# A nanobody against a Bacteroidota thioesterase

The target was a thioesterase from Bacteroidota.

Target sequence: MKEFTSNITVQPEHIDYLQHVNNIQYVSWVQDIAIAHWEDAVTPTINKNYFWVLLEHHITYKKPGFLNDVIEVKTYIKENSGVTSKRIVEFYNKKTQTLLASSITTWCLFNQITKKPNRITPEIMNCFK

Starting nanobody, numbered sequentially along the chain: QVQLQESGGGLVQAGGSLRLSCTYSGQISGPFRLGWFRQAPGKERETVATIYRTLDYAQYADAVKGRFTISRDNAKDTVYLEMNSLKPEDTAVYYCASRGSLGGAGYYDNWGQGTQVTVSS

Structure prediction before any mutation:
Amino acid sequence: MKEFTSNITVQPEHIDYLQHVNNIQYVSWVQDIAIAHWEDAVTPTINKNYFWVLLEHHITYKKPGFLNDVIEVKTYIKENSGVTSKRIVEFYNKKTQTLLASSITTWCLFNQITKKPNRITPEIMNCFK
Amino acid sequence: QVQLQESGGGLVQAGGSLRLSCTYSGQISGPFRLGWFRQAPGKERETVATIYRTLDYAQYADAVKGRFTISRDNAKDTVYLEMNSLKPEDTAVYYCASRGSLGGAGYYDNWGQGTQVTVSS
Repeated sequence: MKEFTSNITVQPEHIDYLQHVNNIQYVSWVQDIAIAHWEDAVTPTINKNYFWVLLEHHITYKKPGFLNDVIEVKTYIKENSGVTSKRIVEFYNKKTQTLLASSITTWCLFNQITKKPNRITPEIMNCFK
Repeated sequence: QVQLQESGGGLVQAGGSLRLSCTYSGQISGPFRLGWFRQAPGKERETVATIYRTLDYAQYADAVKGRFTISRDNAKDTVYLEMNSLKPEDTAVYYCASRGSLGGAGYYDNWGQGTQVTVSS
């Protein structure tokens, strides 16, 4: 499965009282990178016809992030099974290559018209190879 | 609700440049994504470029790659579209739109009023 990478520069709005990146902020970033990877990989037609619903999110916090850090976010699809997809997201301090947080998410593919779960098609799978 | 205001449209000669601005305000929550869209007379509205508030990632329609640049200034709650090497076929009403909804669908739920860009030969 193809890896997708993007960077985040930590801003003041991302920081909690302890002067670390808020743990909720990582949860939001997992969603951002997943959507970005999907939109990078698929055609506008596919993007219009389907949407994903997050079913399960496991996240582990390893090391704190700090204001002005550049975080390198890496993601890939671990496996697809019927209507679901499991995604890995990893957050690294770009300068030190220290792992800050990692997550696995389970997503369900839905048809935009019927609003019901849809099997992940070979066409969709091929966008991520 | 997010409110969006476009500016910077106008008349420009082919090969010229133009910079559009979109200032947004209101409730911003969750994954927040902005984009520029355009609609030429008699055509469907199409995506031009999209950007995330936080991720260093932008996406462009094939027709504008290499000529247009989307950028953001989060301190000013503003998104820009720098348009270079303009062609008559870029003539359209340009809209700024935002999406703060869940999931990966390409649906944008807040739209500006639009700004006219006209490229003459």

All structures here were predicted, and every effect on binding was judged from those models rather than measured.

## CDR2 and the target's N-terminal strand

The first trial swapped the nanobody's aspartate 56 to histidine and glycine 106 to glutamine, and ranked about the same as the start. His56 in CDR2 kept the backbone hydrogen bonds to target Ser6 and Asn7, touched Ile8 and added a bond to Thr9, while Gln106 in CDR3 settled against target Asn47. These additions brought no net gain, so the start remained the working design.

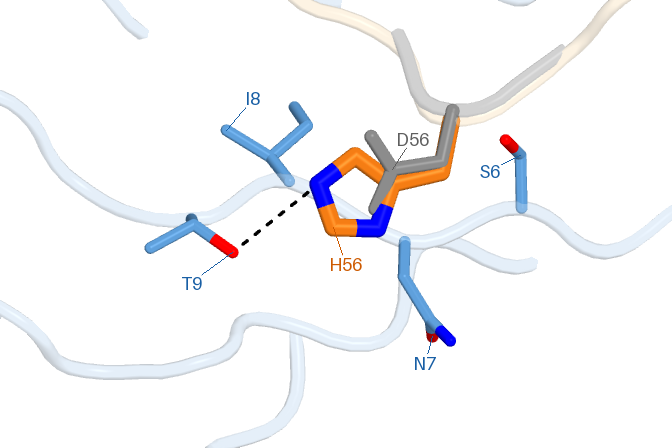
Aspartate 56 to histidine beside target Ser6, Asn7, Ile8 and Thr9, with the old side chain gray, the new one orange and target residues blue. Throughout, dashed lines are the polar contacts of just the one model drawn; the discussion ignores those that don't recur across predictions.

Arginine 33 to lysine with threonine 54 to leucine ranked worse. Lys33 in CDR1 preserved the salt bridge to target Glu39, but Leu54 held only His14, whereas threonine had also met Ile8 and Trp29. The nanobody's Gln59 let go of Glu39 too, although its Arg99 picked that residue up.

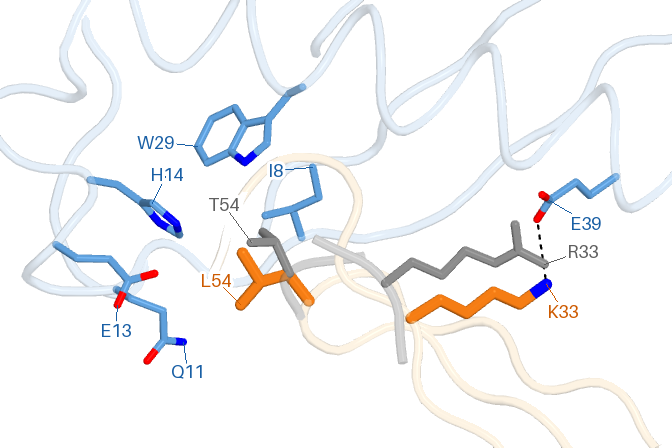
Threonine 54 to leucine and arginine 33 to lysine, with target Ile8, His14, Trp29 and Glu39.

Swapping leucine 55 to tyrosine and alanine 105 to leucine ranked far worse, and no reliable binding arrangement emerged. Leu55 had nestled among target Ile8, Asp32 and Ile33, between strand and helix, while Ala105 had only grazed Tyr50 and Phe51. Either larger side chain may have been hard to accommodate.

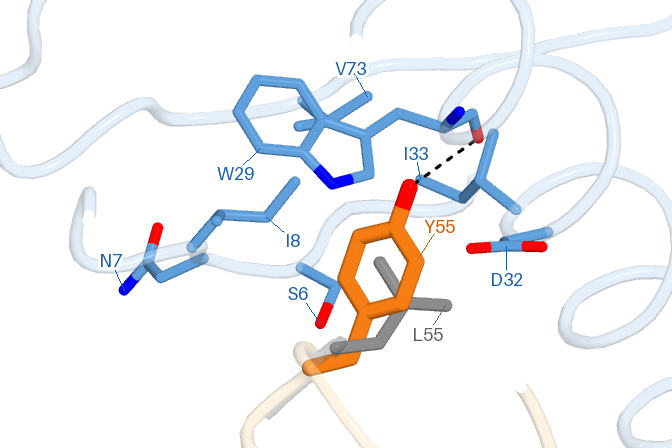
Leucine 55 to tyrosine among target Ile8, Trp29, Asp32 and Ile33.

Threonine 54 to valine with glycine 106 to glutamine left the ranking essentially unchanged, and neither swap was kept. Valine, close to threonine in shape, retained target Ile8 and Trp29 but lost His14, suggesting that the hydroxyl was dispensable. Gln106 found no lasting partner this time.

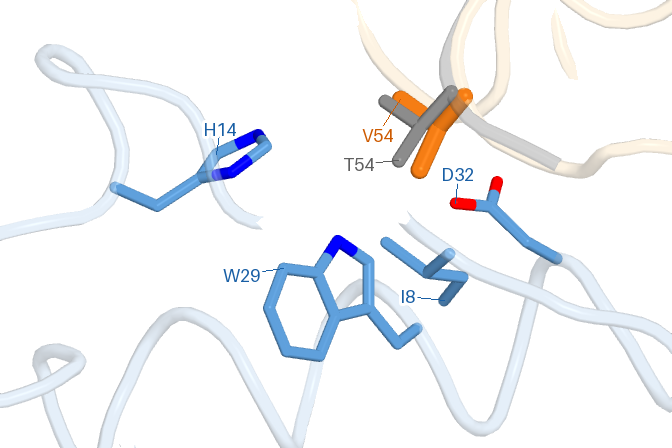
Threonine 54 to valine near target Ile8, His14, Trp29 and Asp32.

## The face of the acidic helix

Serine 101 to arginine, in CDR3, ranked better and entered the working design. Serine had made no consistent contact, whereas arginine formed a salt bridge with target Asp32, hydrogen-bonded to Ser28 and lay against Ile35. A long, positive side chain plausibly suited this helix, which carries Asp32, Glu39 and Asp40. The nanobody also repositioned, loosening its hold around target Ala36 while its Arg99 paired with Glu39, Gln59 with Asp40 and Leu55 with Ser6.

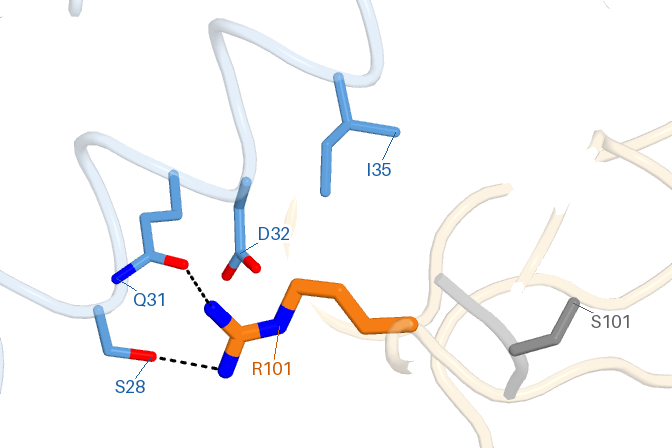
Serine 101 to arginine with target Ser28, Gln31, Asp32 and Ile35, the old binder laid onto the new pose.

When tyrosine 52 went to valine, the design ranked far worse. This CDR2 tyrosine had covered target Ala36 and hydrogen-bonded to Glu39. Valine, short and without a hydroxyl, merely brushed Ala36. The nanobody's Thr54 and Leu55 also lost strand contacts, so the ring may have been bracing the loop.

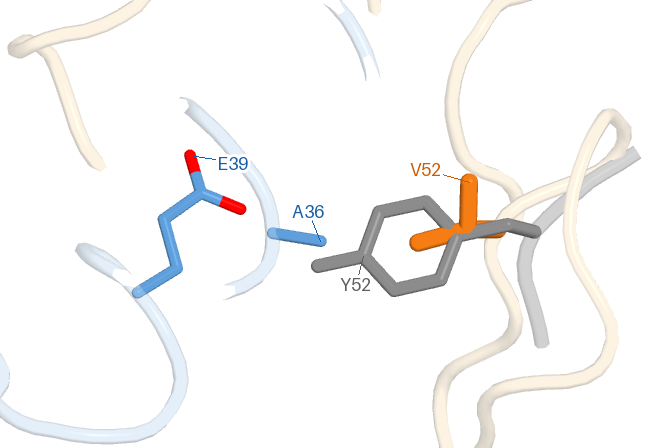
Tyrosine 52 to valine opposite target Ala36 and Glu39.

Arginine 101 to tyrosine ranked worse. The neutral ring gave up target Asp32 and Ser28 and only skimmed Ile35, and the nanobody moved, breaking the bond from its Gln59 to target Asp40. Bulk apparently could not substitute for charge and reach.

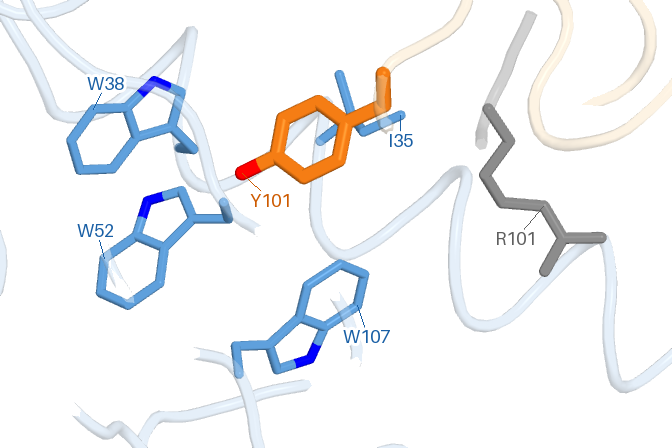
Arginine 101 to tyrosine near target Ile35, Trp38, Trp52 and Trp107, the old binder laid onto the new pose.

The pairing of arginine 99 to tryptophan with glycine 106 to leucine also ranked worse. Trp99 traded the salt bridge with target Glu39 for a glancing touch, and Leu106 engaged nothing consistently. The nanobody resettled, regaining contacts at target Ala36 but losing others at Ser6, Ile8 and Asp40.

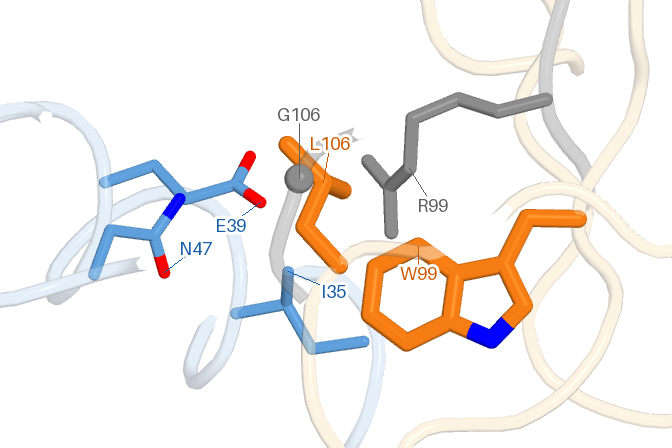
Arginine 99 to tryptophan and glycine 106 to leucine, with target Ile35, Glu39 and Asn47.

Arginine 101 to leucine together with tyrosine 107 to arginine ranked far worse. Leu101 rested against target Gln31 and could not replace the bridge to Asp32. Tyr107 had leaned on target Lys48, whereas arginine, carrying the same charge as that lysine, found no partner. Both losses may have mattered, and the binding orientation changed as well.

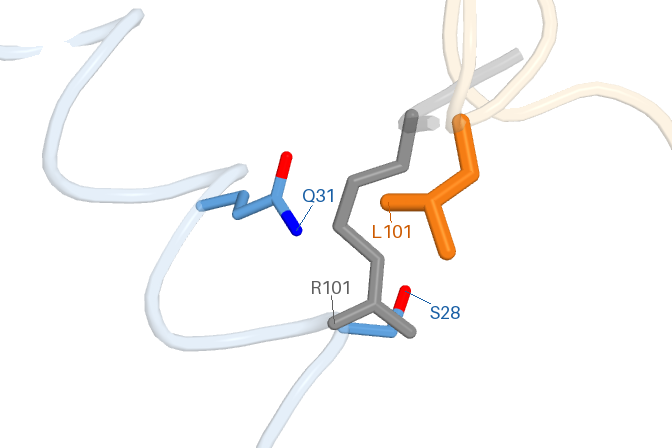
Arginine 101 to leucine beside target Ser28 and Gln31, the old binder laid onto the new pose.

## Between strand and helix

Leucine 55 to valine with tyrosine 57 to tryptophan ranked far worse. Tyr57 had lain against target Phe4 and bonded to Asp40. In the rearranged complex, Trp57 abandoned both and took over leucine's site among Ser6, Ile8, Asp32 and Ile33, while Val55 sat by Ile8 and Trp29. The site was still filled, but the nanobody's Tyr52 lost its bond to target Glu39 and its Phe32 left the helix.

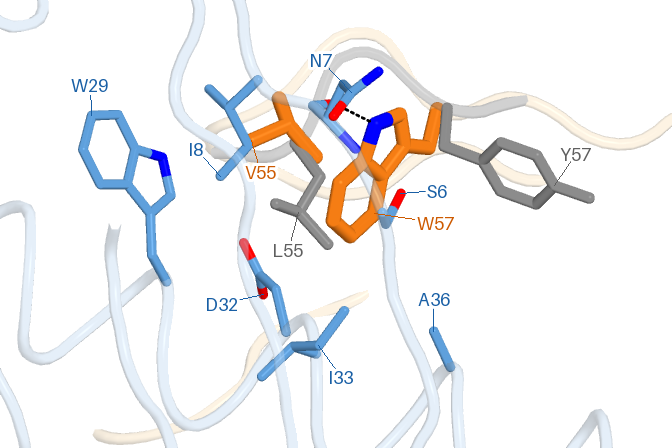
Tyrosine 57 to tryptophan and leucine 55 to valine near target Ser6, Ile8, Trp29, Asp32 and Ile33, the old binder laid onto the new pose.

On its own, leucine 55 to aspartate ranked far worse and yielded no trustworthy model of the complex. In leucine's place, a carboxylate would face target Ile8 and Ile33 and sit beside the like-charged Asp32, probably paying for both lost water and repulsion.

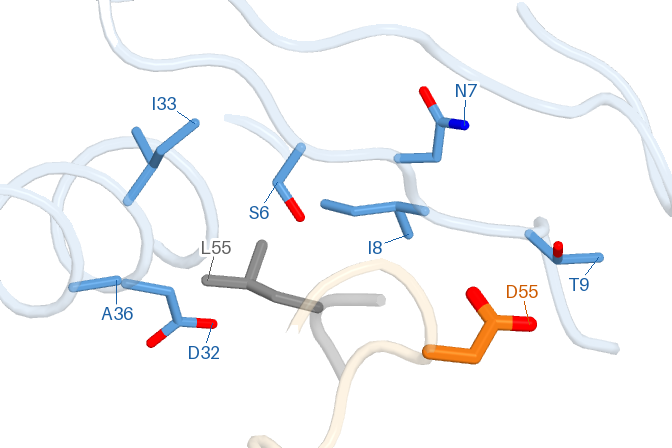
Leucine 55 to aspartate near target Ser6, Ile8, Asp32 and Ile33, the variant laid onto the earlier design's pose.

## Glu39 and the strand edge

Changing arginine 99 to serine ranked worse. Serine no longer reached target Glu39, and although the nanobody's Ala105 came up against that residue, its Gln59 released Asp40. Together with the tryptophan variant, this suggested that the salt bridge was worth keeping.

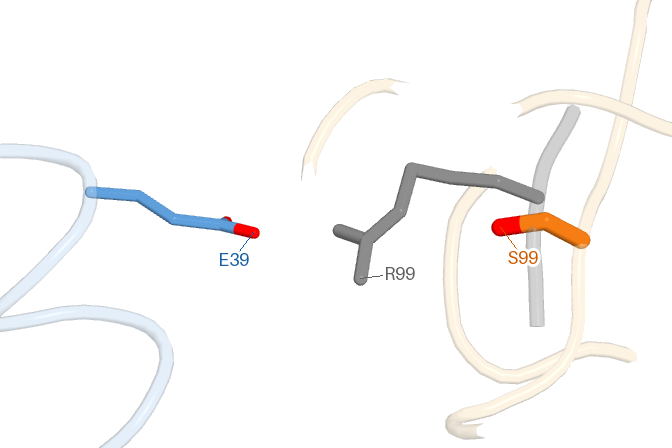
Arginine 99 to serine opposite target Glu39.

Aspartate 56 to threonine ranked far worse. Thr56 kept the backbone pairing with target Asn7 but lost the bond to Ser6, and the nanobody shifted, its Thr54 leaving target Ile8 and its Leu55 leaving Ser6. Histidine had preserved both bonds, so threonine's branching next to the backbone may have disturbed the loop's shape.

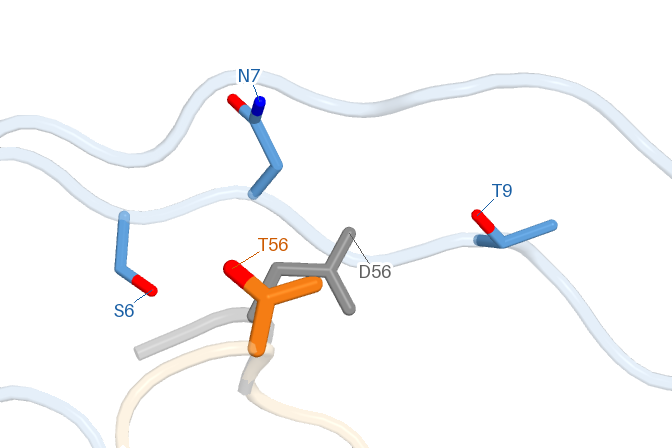
Aspartate 56 to threonine alongside target Ser6, Asn7 and Thr9.

Aspartate 56 to glutamate with glycine 104 to arginine ranked better, and both swaps joined the working design. Glu56 preserved the bonds to target Ser6 and Asn7 and, being longer, reached the side chain and backbone of Thr9. Where glycine had been idle, Arg104 in CDR3 bonded to the backbone of target Asn47 and Lys48 and touched Gln112. The nanobody's Ala105 and Gly106 also closed on target Glu39. The gain could not be assigned to either swap alone.

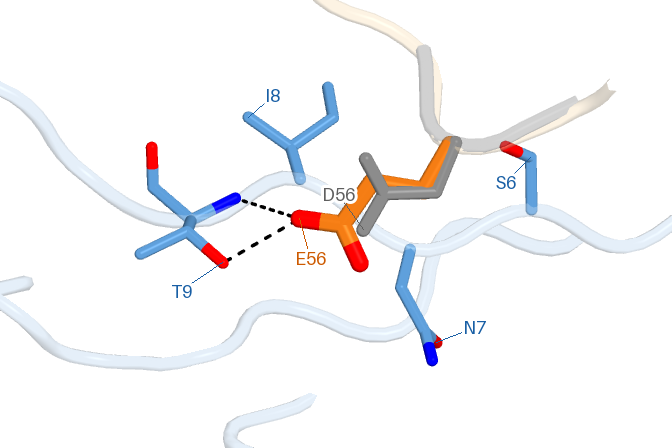
Aspartate 56 to glutamate alongside target Ser6, Asn7, Ile8 and Thr9.

## The middle of CDR2 and the tip of CDR3

Leucine 55 to tyrosine with tyrosine 57 to glycine ranked far worse. Tyr55 kept target Ile8, reached Trp29 and hydrogen-bonded to Asp32, but left Ser6. Glycine surrendered target Phe4 and Asp40, and the nanobody's Glu56 lost its hold on Thr9. Crowding at one position and a gap at the other could each have contributed.

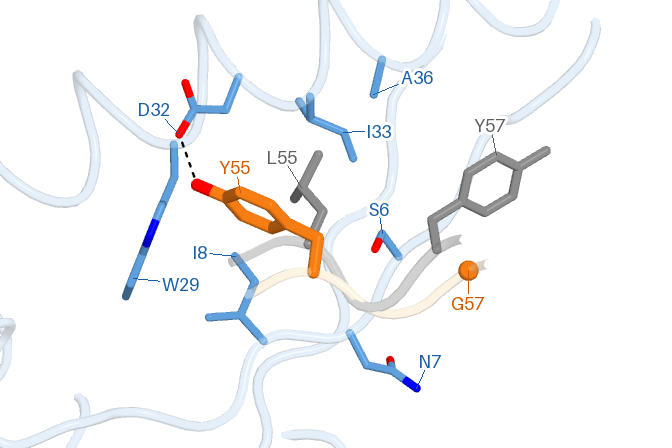
Leucine 55 to tyrosine and tyrosine 57 to glycine near target Ser6, Ile8, Trp29, Asp32 and Ile33.

Tyrosine 57 to leucine with alanine 105 to proline ranked better, and the pair was carried forward. Leu57 stayed against target Phe4 while giving up the bond to Asp40, which was evidently not essential. Pro105 retained alanine's contact with target Glu39 and its backbone bond to Asn47, and added Ile35. Proline may also have stiffened CDR3, though neither swap was tried separately.

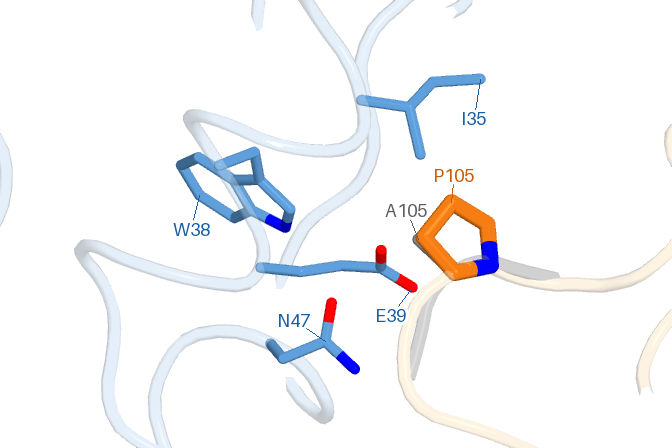
Alanine 105 to proline among target Ile35, Trp38, Glu39 and Asn47.

Threonine 54 to isoleucine with tyrosine 108 to phenylalanine made no real difference to the ranking and was not adopted. Ile54 kept target Ile8 and added His14, while position 108 in CDR3 stayed clear of the target with either ring.

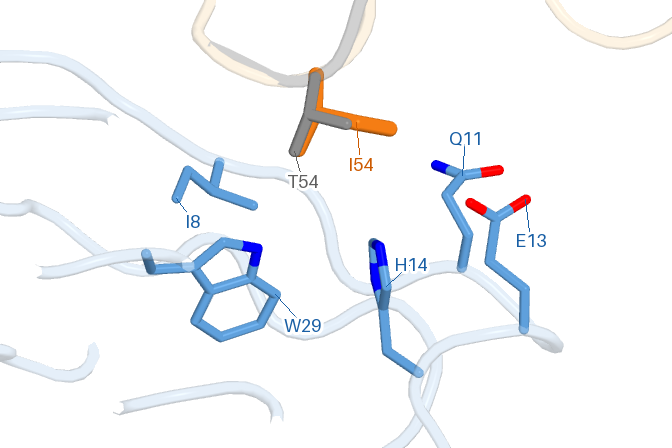
Threonine 54 to isoleucine near target Ile8, Glu13, His14 and Trp29.

## What the target wants

The best design carried serine 101 to arginine, aspartate 56 to glutamate, glycine 104 to arginine, tyrosine 57 to leucine and alanine 105 to proline. It ranked far better than the start, with a confidently predicted interface.

Final sequence: QVQLQESGGGLVQAGGSLRLSCTYSGQISGPFRLGWFRQAPGKERETVATIYRTLELAQYADAVKGRFTISRDNAKDTVYLEMNSLKPEDTAVYYCASRGRLGRPGYYDNWGQGTQVTVSS

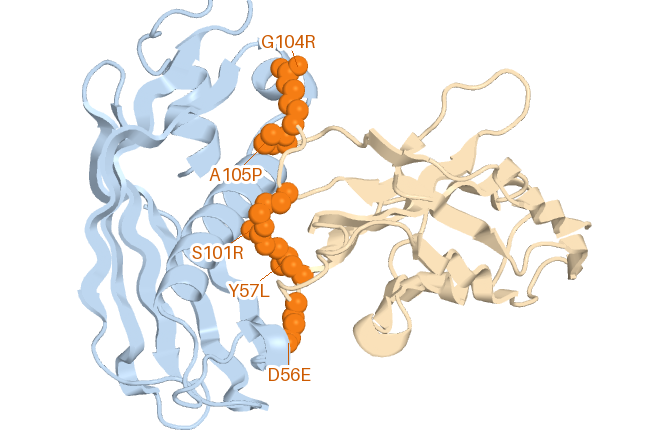
The final complex, with the target pale blue, the nanobody pale orange and side chains that differ from the start as orange spheres.

The predictions favored positive side chains facing the target's acids: nanobody Arg101 at Asp32, and Arg99 and Arg33 at Glu39, with Arg53 meeting Glu13 on another helix. They also favored Tyr52 spanning target Ala36 and Glu39.

Along the target's strand, the models preferred nanobody Leu55 against Ile8 and Ile33, an unbranched residue such as Glu56 with its backbone bonded to Ser6 and Asn7, and a moderate hydrophobic side chain at 57 against Phe4. Position 54 tolerated threonine, valine or isoleucine. In CDR3, Arg104 and Pro105 extended the interface to target Asn47, though each was favored only as part of a pair.

The predictions argued most clearly against a negative charge at 55, threonine at 56, shrinking Tyr52, and removing the positive charge at 99 or 101. Every variant that replaced Leu55 ranked far worse, whereas enlarging Gly106 never brought a gain.